Researcher: This site on the DM2 domain-containing protein from Tetrabaena socialis mixes greasy aromatic side chains with many basic ones. How does an antibody Fv cover the former while accommodating the charges?

The target sequence is MRRSIWEQDTQCAISDQLADFLHISRGTRISRVAVTRLINEYIKARNLRDPQDRYKILPDKGLADLFGATTGVTFFNYQKFLTAHFLSRPTIFQSRTVDR

The starting Fv, numbered sequentially along each chain, is VH: QVQLVESGPEMRKPGESLKISCKTSGYTFTDYYIAWVRQLPGKGLQWMGIIDPADSETRYHPSVQGHVTMSTDSSLTTAYLQWSSLKASDTGIYYCARGDGFQDFGVAMGSWGQGTLVTVSS VL: DIQLTQSPDSLAVSLGERATINCKSSQSLLNEDLELDALAWYQHKSGQPPKLLFFWAMGQNSGVSDRFSGSGSGTDFTLTIDNLQAEDVALYYCQHYLSFPFNFGQGTKLEIK

Backbone model:
Amino acid sequence: MRRSIWEQDTQCAISDQLADFLHISRGTRISRVAVTRLINEYIKARNLRDPQDRYKILPDKGLADLFGATTGVTFFNYQKFLTAHFLSRPTIFQSRTVDR
Amino acid sequence: QVQLVESGPEMRKPGESLKISCKTSGYTFTDYYIAWVRQLPGKGLQWMGIIDPADSETRYHPSVQGHVTMSTDSSLTTAYLQWSSLKASDTGIYYCARGDGFQDFGVAMGSWGQGTLVTVSS
Amino acid sequence: DIQLTQSPDSLAVSLGERATINCKSSQSLLNEDLELDALAWYQHKSGQPPKLLFFWAMGQNSGVSDRFSGSGSGTDFTLTIDNLQAEDVALYYCQHYLSFPFNFGQGTKLEIK
């Protein structure tokens, strides 16, 4: 069976602001899917969902500063607010392990 | 504003070569994937493949692998679709398309060219 | 390869009524890490390029009327058009983007009854 393009992630350079937000060392490379998992955990832990619409996100100050947005944020669209934080471009093409 | 403008209609005979173009404007060309989608007579939309203009990485639908080549020219902000040897069954409308952002990692196609009619007949 | 089967192949609906178009995937489109289904909906009107309606199954694209909604998860997805208008006459396609190749469904033709 062919694996999903979402199961294999390119490790990317990220902004210092994103690294600080995630509480990981600056200069750490991480995939966009892994960042998404961590942000979804943050949203759950801080109860940032709209009680009237479970797909809508009500950012706290930290998340709003990261996104650069406070309104119109949903689970379906928030990747667009992360784009500036990925300094090497994520890709949908399968990356290889350990290639020098 | 984002625009994708395709080259004009083409008429060819089987066995001939063809290269059609998709000129883009209004955005940074190398930041977004370009997909090609075709509609053959009496058929629905068919995804043909996708290219990353930044590094030329491509994936083709198996039904067109080895039959078509996708390429780009970043200095012209243009994507290309080409055949070395056309078949009558290639007759159809060919669209180029770009993803509209990173909410789906650039895969869902929100910006489209107007389509290029390719007619291949004896 | 993942196959998408739409139903019905065509339908006719009276103005002001609800149209419902189904898309069934041969395997689940859910990515468990993203918690999103890798499915898009498109509208294709004669003489125009296709228009993206929804991404991630239910995420509404900019400029799409609120009369349209996407729903479903896993293998079963639905496009719903409420208060049908004459301008909604078109072909409608689902497409997945879970793994290459990113196949479309066969399409559904929507007409006014």
């Amino acid at each position: 069976m062919r694996r999903s393009i979402w199961e294999q992630d390119t490790q990317c350079a990220i902004s210092d602001q994103l690294a600080d937000f995630l509480h990981i060392s600056r200069g750490t490379r991480i995939s966009r899917v892994a960042v998404t998992r961590l942000i979804n955990e943050y949203i759950k832990a801080r109860n940032l969902r709209d009680p009237q619409d479970r797909y809508k996100i009500l950012p706290d100050k930290g998340l709003a500063d990261l996104f650069g947005a406070t309104t119109g944020v949903t689970f379906f669209n928030y990747q667009k607010f992360l784009t500036a934080h990925f300094l090497s471009r994520p890709t949908i093409f399968q990356s290889r392990t350990v290639d020098r | 504003q984002v625009q994708l403008v395709e080259s004009g209609p083409e008429m060819r005979k089987p066995g001939e070569s063809l290269k059609i173009s998709c000129k883009t404007s209004g955005y940074t060309f190398t930041d977004y994937y370009i997909a090609w989608v075709r509609q053959l007579p009496g058929k629905g939309l068919q995804w043909m493949g996708i290219i990353d203009p930044a590094d030329s990485e491509t994936r083709y639908h198996p039904s067109v692998q080895g039959h078509v080549t996708m390429s780009t020219d970043s200095s012209l902000t243009t994507a290309y679709l080409q055949w070395s040897s056309l078949k009558a069954s290639d007759t159809g409308i060919y669209y180029c398309a770009r993803g509209d952002g990173f909410q789906d990692f650039g895969v869902a196609m929100g910006s489209w060219g107007q389509g290029t009619l390719v007619t291949v007949s004896s | 390869d993942i196959q998408l089967t739409q139903s019905p192949d065509s339908l006719a609906v009276s103005l002001g009524e609800r149209a419902t178009i189904n898309c069934k995937s041969s395997q689940s489109l859910l990515n468990e890490d993203l918690e999103l289904d890798a499915l898009a909906w498109y509208q294709h009107k004669s003489g125009q390029p296709p228009k993206l309606l929804f991404f991630w199954a239910m995420g509404q694209n900019s400029g799409v009327s609120d009369r349209f909604s996407g729903s479903g998860s896993g293998t079963d997805f639905t496009l719903t058009i409420d208060n049908l208008q004459a301008e909604d006459v078109a072909l409608y396609y689902c497409q997945h983007y879970l793994s290459f190749p990113f196949n479309f469904g066969q399409g559904t033709k929507l007409e006014i009854k």

Modeller: All structures and binding effects here are inferred by computation, and none is observed. Initially, the light chain gathers around target W6 and F76, the heavy chain surrounds F93, and heavy-chain D52 forms a salt bridge with R89.

Researcher: What happens with light-chain G59D and Y97M?

Modeller: A large predicted loss, with no reliable pose. Y97 in CDR-L3 originally packs against target W6 and hydrogen-bonds to it through its backbone, while G59 only grazes F76. Losing the ring or adding charge beside F76 could be responsible.

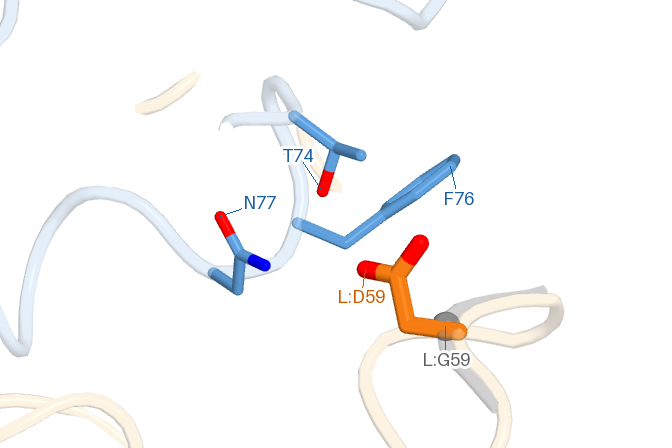
Light-chain G59D laid onto the earlier pose near target F76, with the old side chain gray, the new one orange and target residues blue. Each close-up shows one of several predicted models, with close polar atoms joined by dashes; the text goes by what most predictions agree on, which may be fewer bonds.

Researcher: And heavy-chain F105Y with light-chain F102W?

Modeller: Again the predicted loss is large and the pose uncertain. F105 in CDR-H3 starts against target W6, R32 and Q79, and light-chain F102 against I5 and I92. Both substitutions add bulk and a polar group, which may fit poorly there.

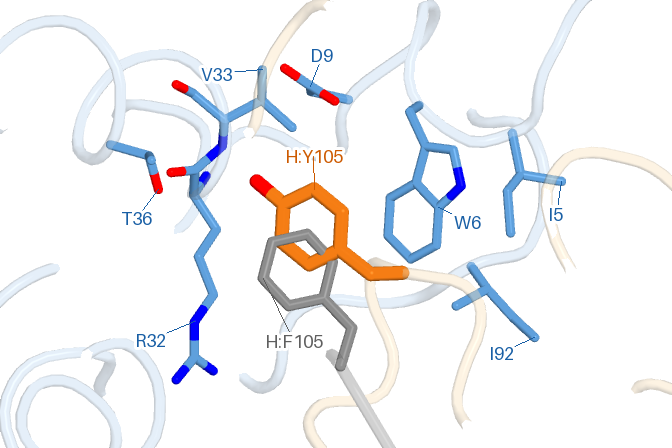
Heavy-chain F105Y laid onto the earlier pose near target W6, R32 and I92.

Researcher: How do heavy-chain E57Q and light-chain L36M fare?

Modeller: They bring a predicted loss. Q57 still lies against target F93, and M36 adds F75 to leucine's F76 contact, so packing doesn't explain it. Removing an acid near a basic target might.

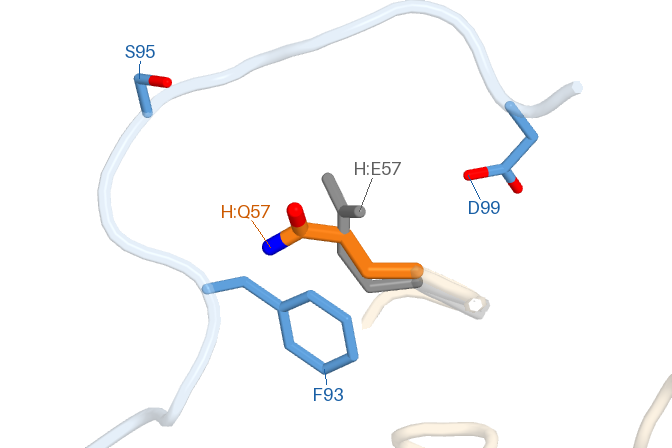
Heavy-chain E57Q beside target F93, S95 and D99.

Researcher: What about heavy-chain A54D with light-chain F55L?

Modeller: That is a predicted loss too. Like alanine, D54 only brushes target R89. Framework residue F55 rests on target F76, whereas leucine makes no lasting contact, suggesting that the ring's reach matters.

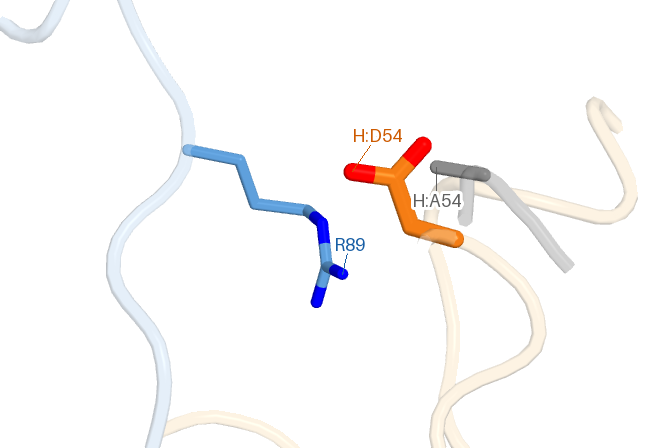
Heavy-chain A54D near target R89.

Researcher: Suppose we make heavy-chain F102L and light-chain F100H.

Modeller: The predicted loss is large, and no dependable pose emerges. Heavy-chain F102 originally touches target T83, while F100 in CDR-L3 spans I5, I92 and F93. Polar histidine may suit that greasy cluster badly.

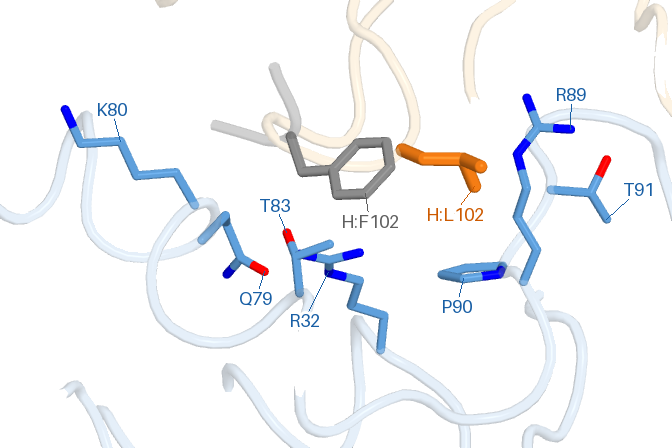
Heavy-chain F102L laid onto the earlier pose near target K80 and T83.

Researcher: And light-chain F100L with heavy-chain D104G?

Modeller: A predicted loss. Leucine is hydrophobic, yet it loses target I92 and F93 and hardly reaches I5, so size probably matters too. Glycine at 104 trades one faint contact for others and may loosen CDR-H3.

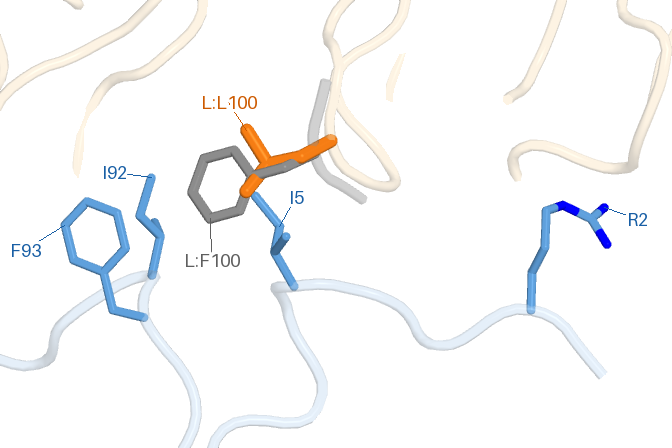
Light-chain F100L near target I5, I92 and F93.

Researcher: What comes of heavy-chain A54Q and light-chain L34Y?

Modeller: A predicted gain, and this becomes the current lead. Y34 in CDR-L1 keeps target V33 and T36 and trades W6 for Q79; a ring with a polar tip plausibly suits that mixed surface. Light-chain E32 also meets R3. Q54 has no stable contact, though this step cannot separate the substitutions.

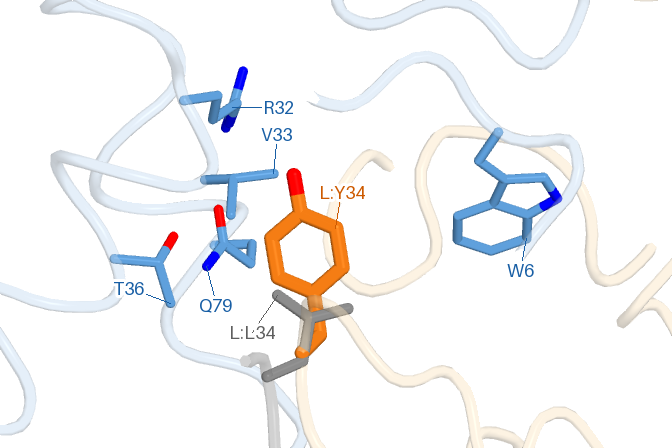
Light-chain L34Y among target W6, V33, T36 and Q79.

Researcher: On that lead, what do light-chain N31K and D33S do?

Modeller: They give a large predicted loss. K31 keeps target W6 and hydrogen-bonds to its backbone, but S33 drops aspartate's hydrogen bond and packing with Q8. Both make CDR-L1 more positive, which may be unwelcome on this basic surface.

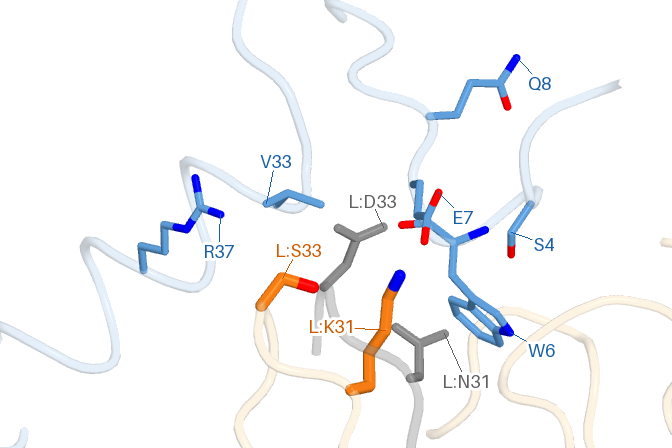
Light-chain N31K and D33S near target W6, Q8, V33 and R37.

Researcher: How about light-chain N31H with G59R?

Modeller: Here too the predicted loss is large. H31 retains target W6, and R59 packs against F76 and hydrogen-bonds to its backbone. However, light-chain F55 loses F76, so arginine may displace a useful ring. Other contacts come and go, leaving the cause unclear.

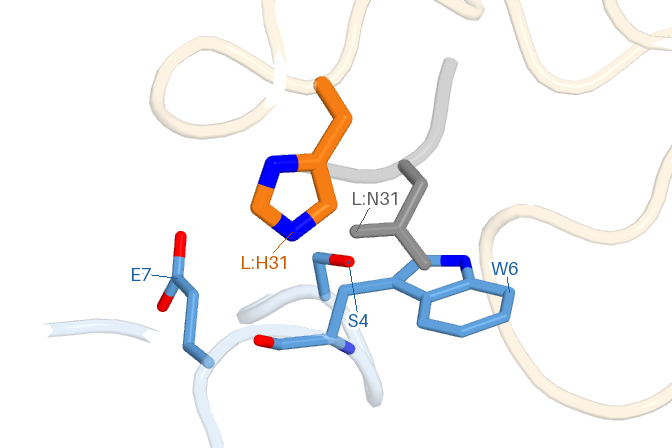
Light-chain N31H beside target S4, W6 and E7.

Researcher: And heavy-chain R59L with light-chain Y97I?

Modeller: The pair yields a predicted loss. L59 still meets target F93, and I97 keeps W6, with a backbone hydrogen bond. Heavy-chain I50 loses F93, though, perhaps reflecting looser packing around the shorter replacements.

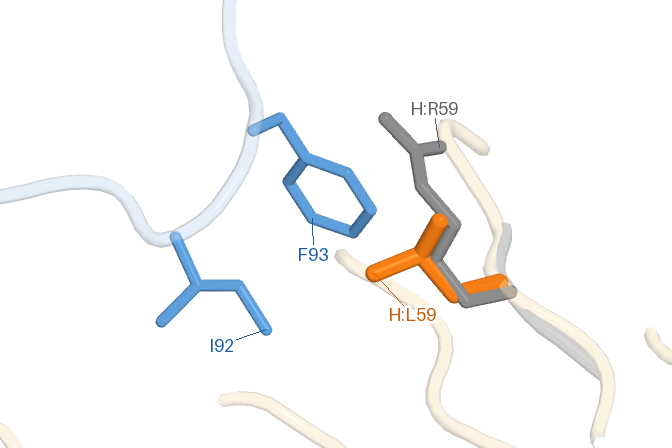
Heavy-chain R59L beside target I92 and F93.

Researcher: What follows from heavy-chain I50M and light-chain N31T?

Modeller: A predicted gain, so both join the current lead. M50 in CDR-H2 keeps target I92 and F93, and T31 keeps W6. Flexible methionine and compact threonine may simply fit better. Heavy-chain Q54 now reaches R89 and light-chain D33 bonds to N40, while CDR-H3 sheds some packing.

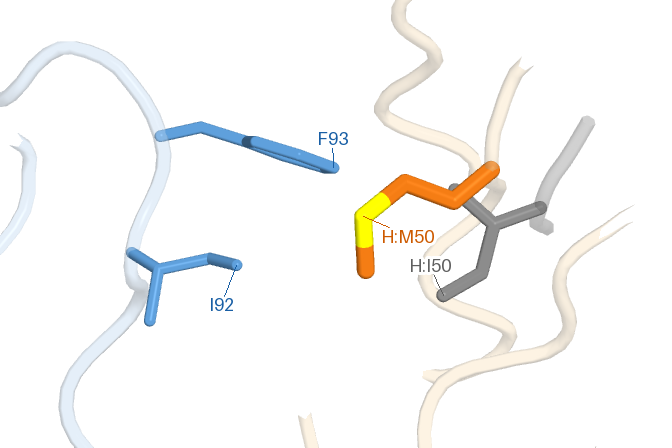
Heavy-chain I50M beside target I92 and F93.

Researcher: From there, what about heavy-chain T30D and light-chain T31F?

Modeller: That step brings a large predicted loss. D30 gives up threonine's backbone hydrogen bond to target R89. F31 still touches W6, but light-chain Y34 loses W6 and D33 loses N40, as though the ring crowds its loop.

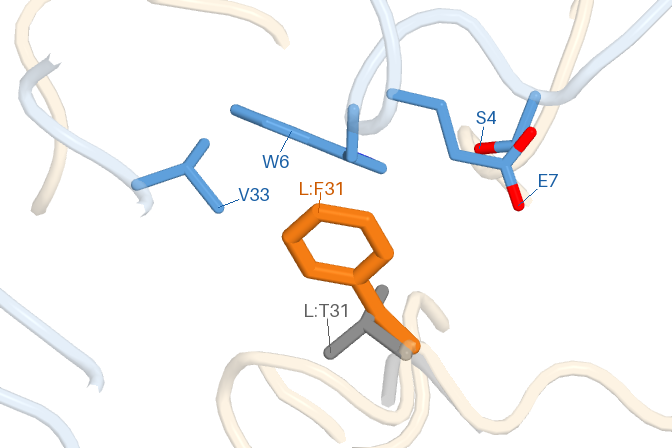
Light-chain T31F near target W6 and V33.

Researcher: And light-chain Y34N with Y97P?

Modeller: A large predicted loss, without a trustworthy pose. In the current lead both tyrosines lie against target W6, and Y34 also covers V33, T36 and Q79. Both rings disappear, and proline may distort the backbone that hydrogen-bonds to W6.

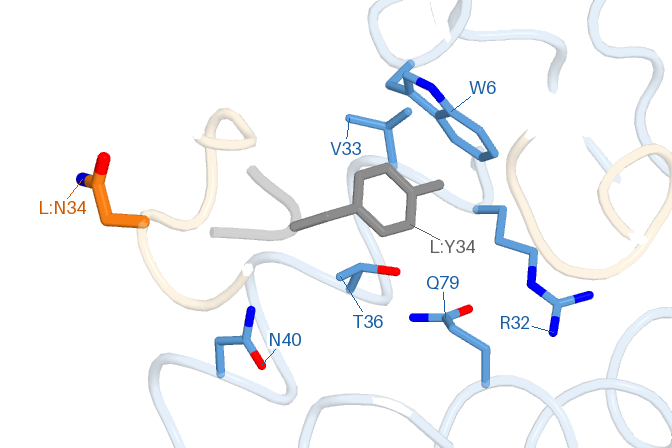
Light-chain Y34N laid onto the earlier pose near target W6, V33, T36 and Q79.

Researcher: What do heavy-chain Q54D and D104E achieve?

Modeller: The prediction is essentially unchanged, so the current lead stays. E104 adds a salt bridge to the existing contact with target K80 and reaches N77, while D54 largely loses glutamine's packing on R89. The effects may cancel, or both may be small.

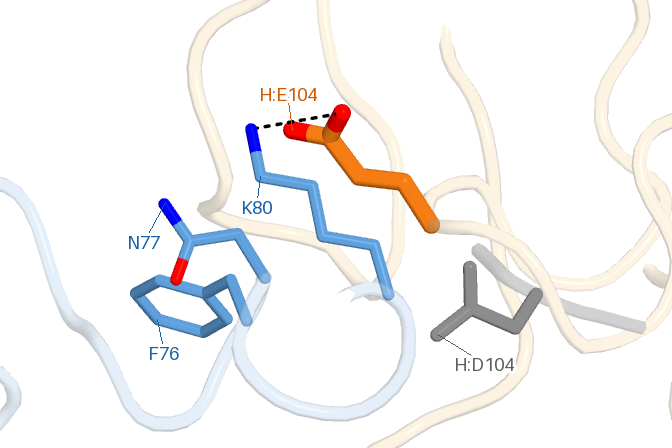
Heavy-chain D104E near target N77 and K80, with the old binder laid onto the new pose.

Researcher: And heavy-chain R59K with light-chain L98I?

Modeller: These produce a predicted loss, which the contacts don't explain. K59 keeps target F93 and escapes arginine's close approach to the like-charged R96. I98 preserves both the S4 packing and the backbone hydrogen bond with I5.

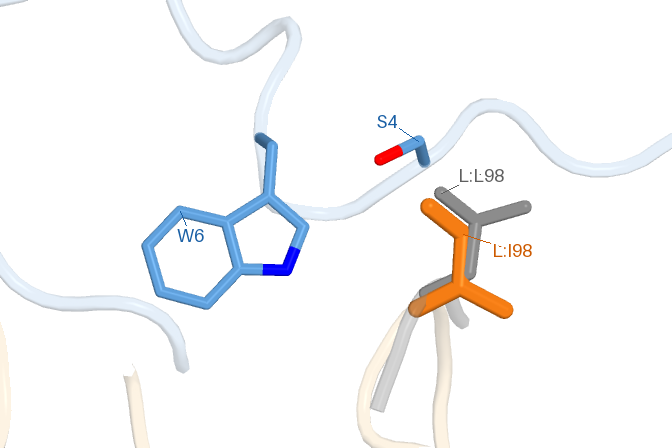
Light-chain L98I beside target S4 and W6.

Researcher: Which design comes out best?

Modeller: The one carrying heavy-chain I50M and A54Q with light-chain N31T and L34Y. It shows a large predicted gain over the start, with a confidently modelled interface.

Its sequence is VH: QVQLVESGPEMRKPGESLKISCKTSGYTFTDYYIAWVRQLPGKGLQWMGMIDPQDSETRYHPSVQGHVTMSTDSSLTTAYLQWSSLKASDTGIYYCARGDGFQDFGVAMGSWGQGTLVTVSS VL: DIQLTQSPDSLAVSLGERATINCKSSQSLLTEDYELDALAWYQHKSGQPPKLLFFWAMGQNSGVSDRFSGSGSGTDFTLTIDNLQAEDVALYYCQHYLSFPFNFGQGTKLEIK

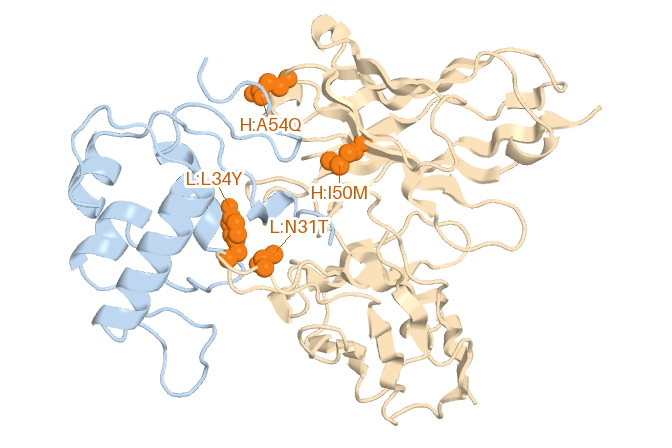
The final complex, with the target pale blue, the binder pale orange and side chains that differ from the start as orange spheres.

Researcher: What does this target want from a binder?

Modeller: The predictions favor broad hydrophobic cover, although paired substitutions make individual preferences tentative. Light-chain Y34, W56 and Y97 surround target W6, and light-chain F55, W56 and M58 cover F76. Light-chain F100 and heavy-chain Y33 and M50 enclose I92 and F93. Light-chain position 31 appears to want a compact polar residue.

Around the edge, the modelled interface pairs acids with bases: heavy-chain D52 with target R89, and light-chain D1, D33 and E35 with R2, R37 and K44. The predictions argue against removing the light-chain rings at 34, 55, 97 and 100, putting bulk at light-chain 31, or making CDR-L1 more positive. An extra salt bridge alone is no promise of a predicted gain.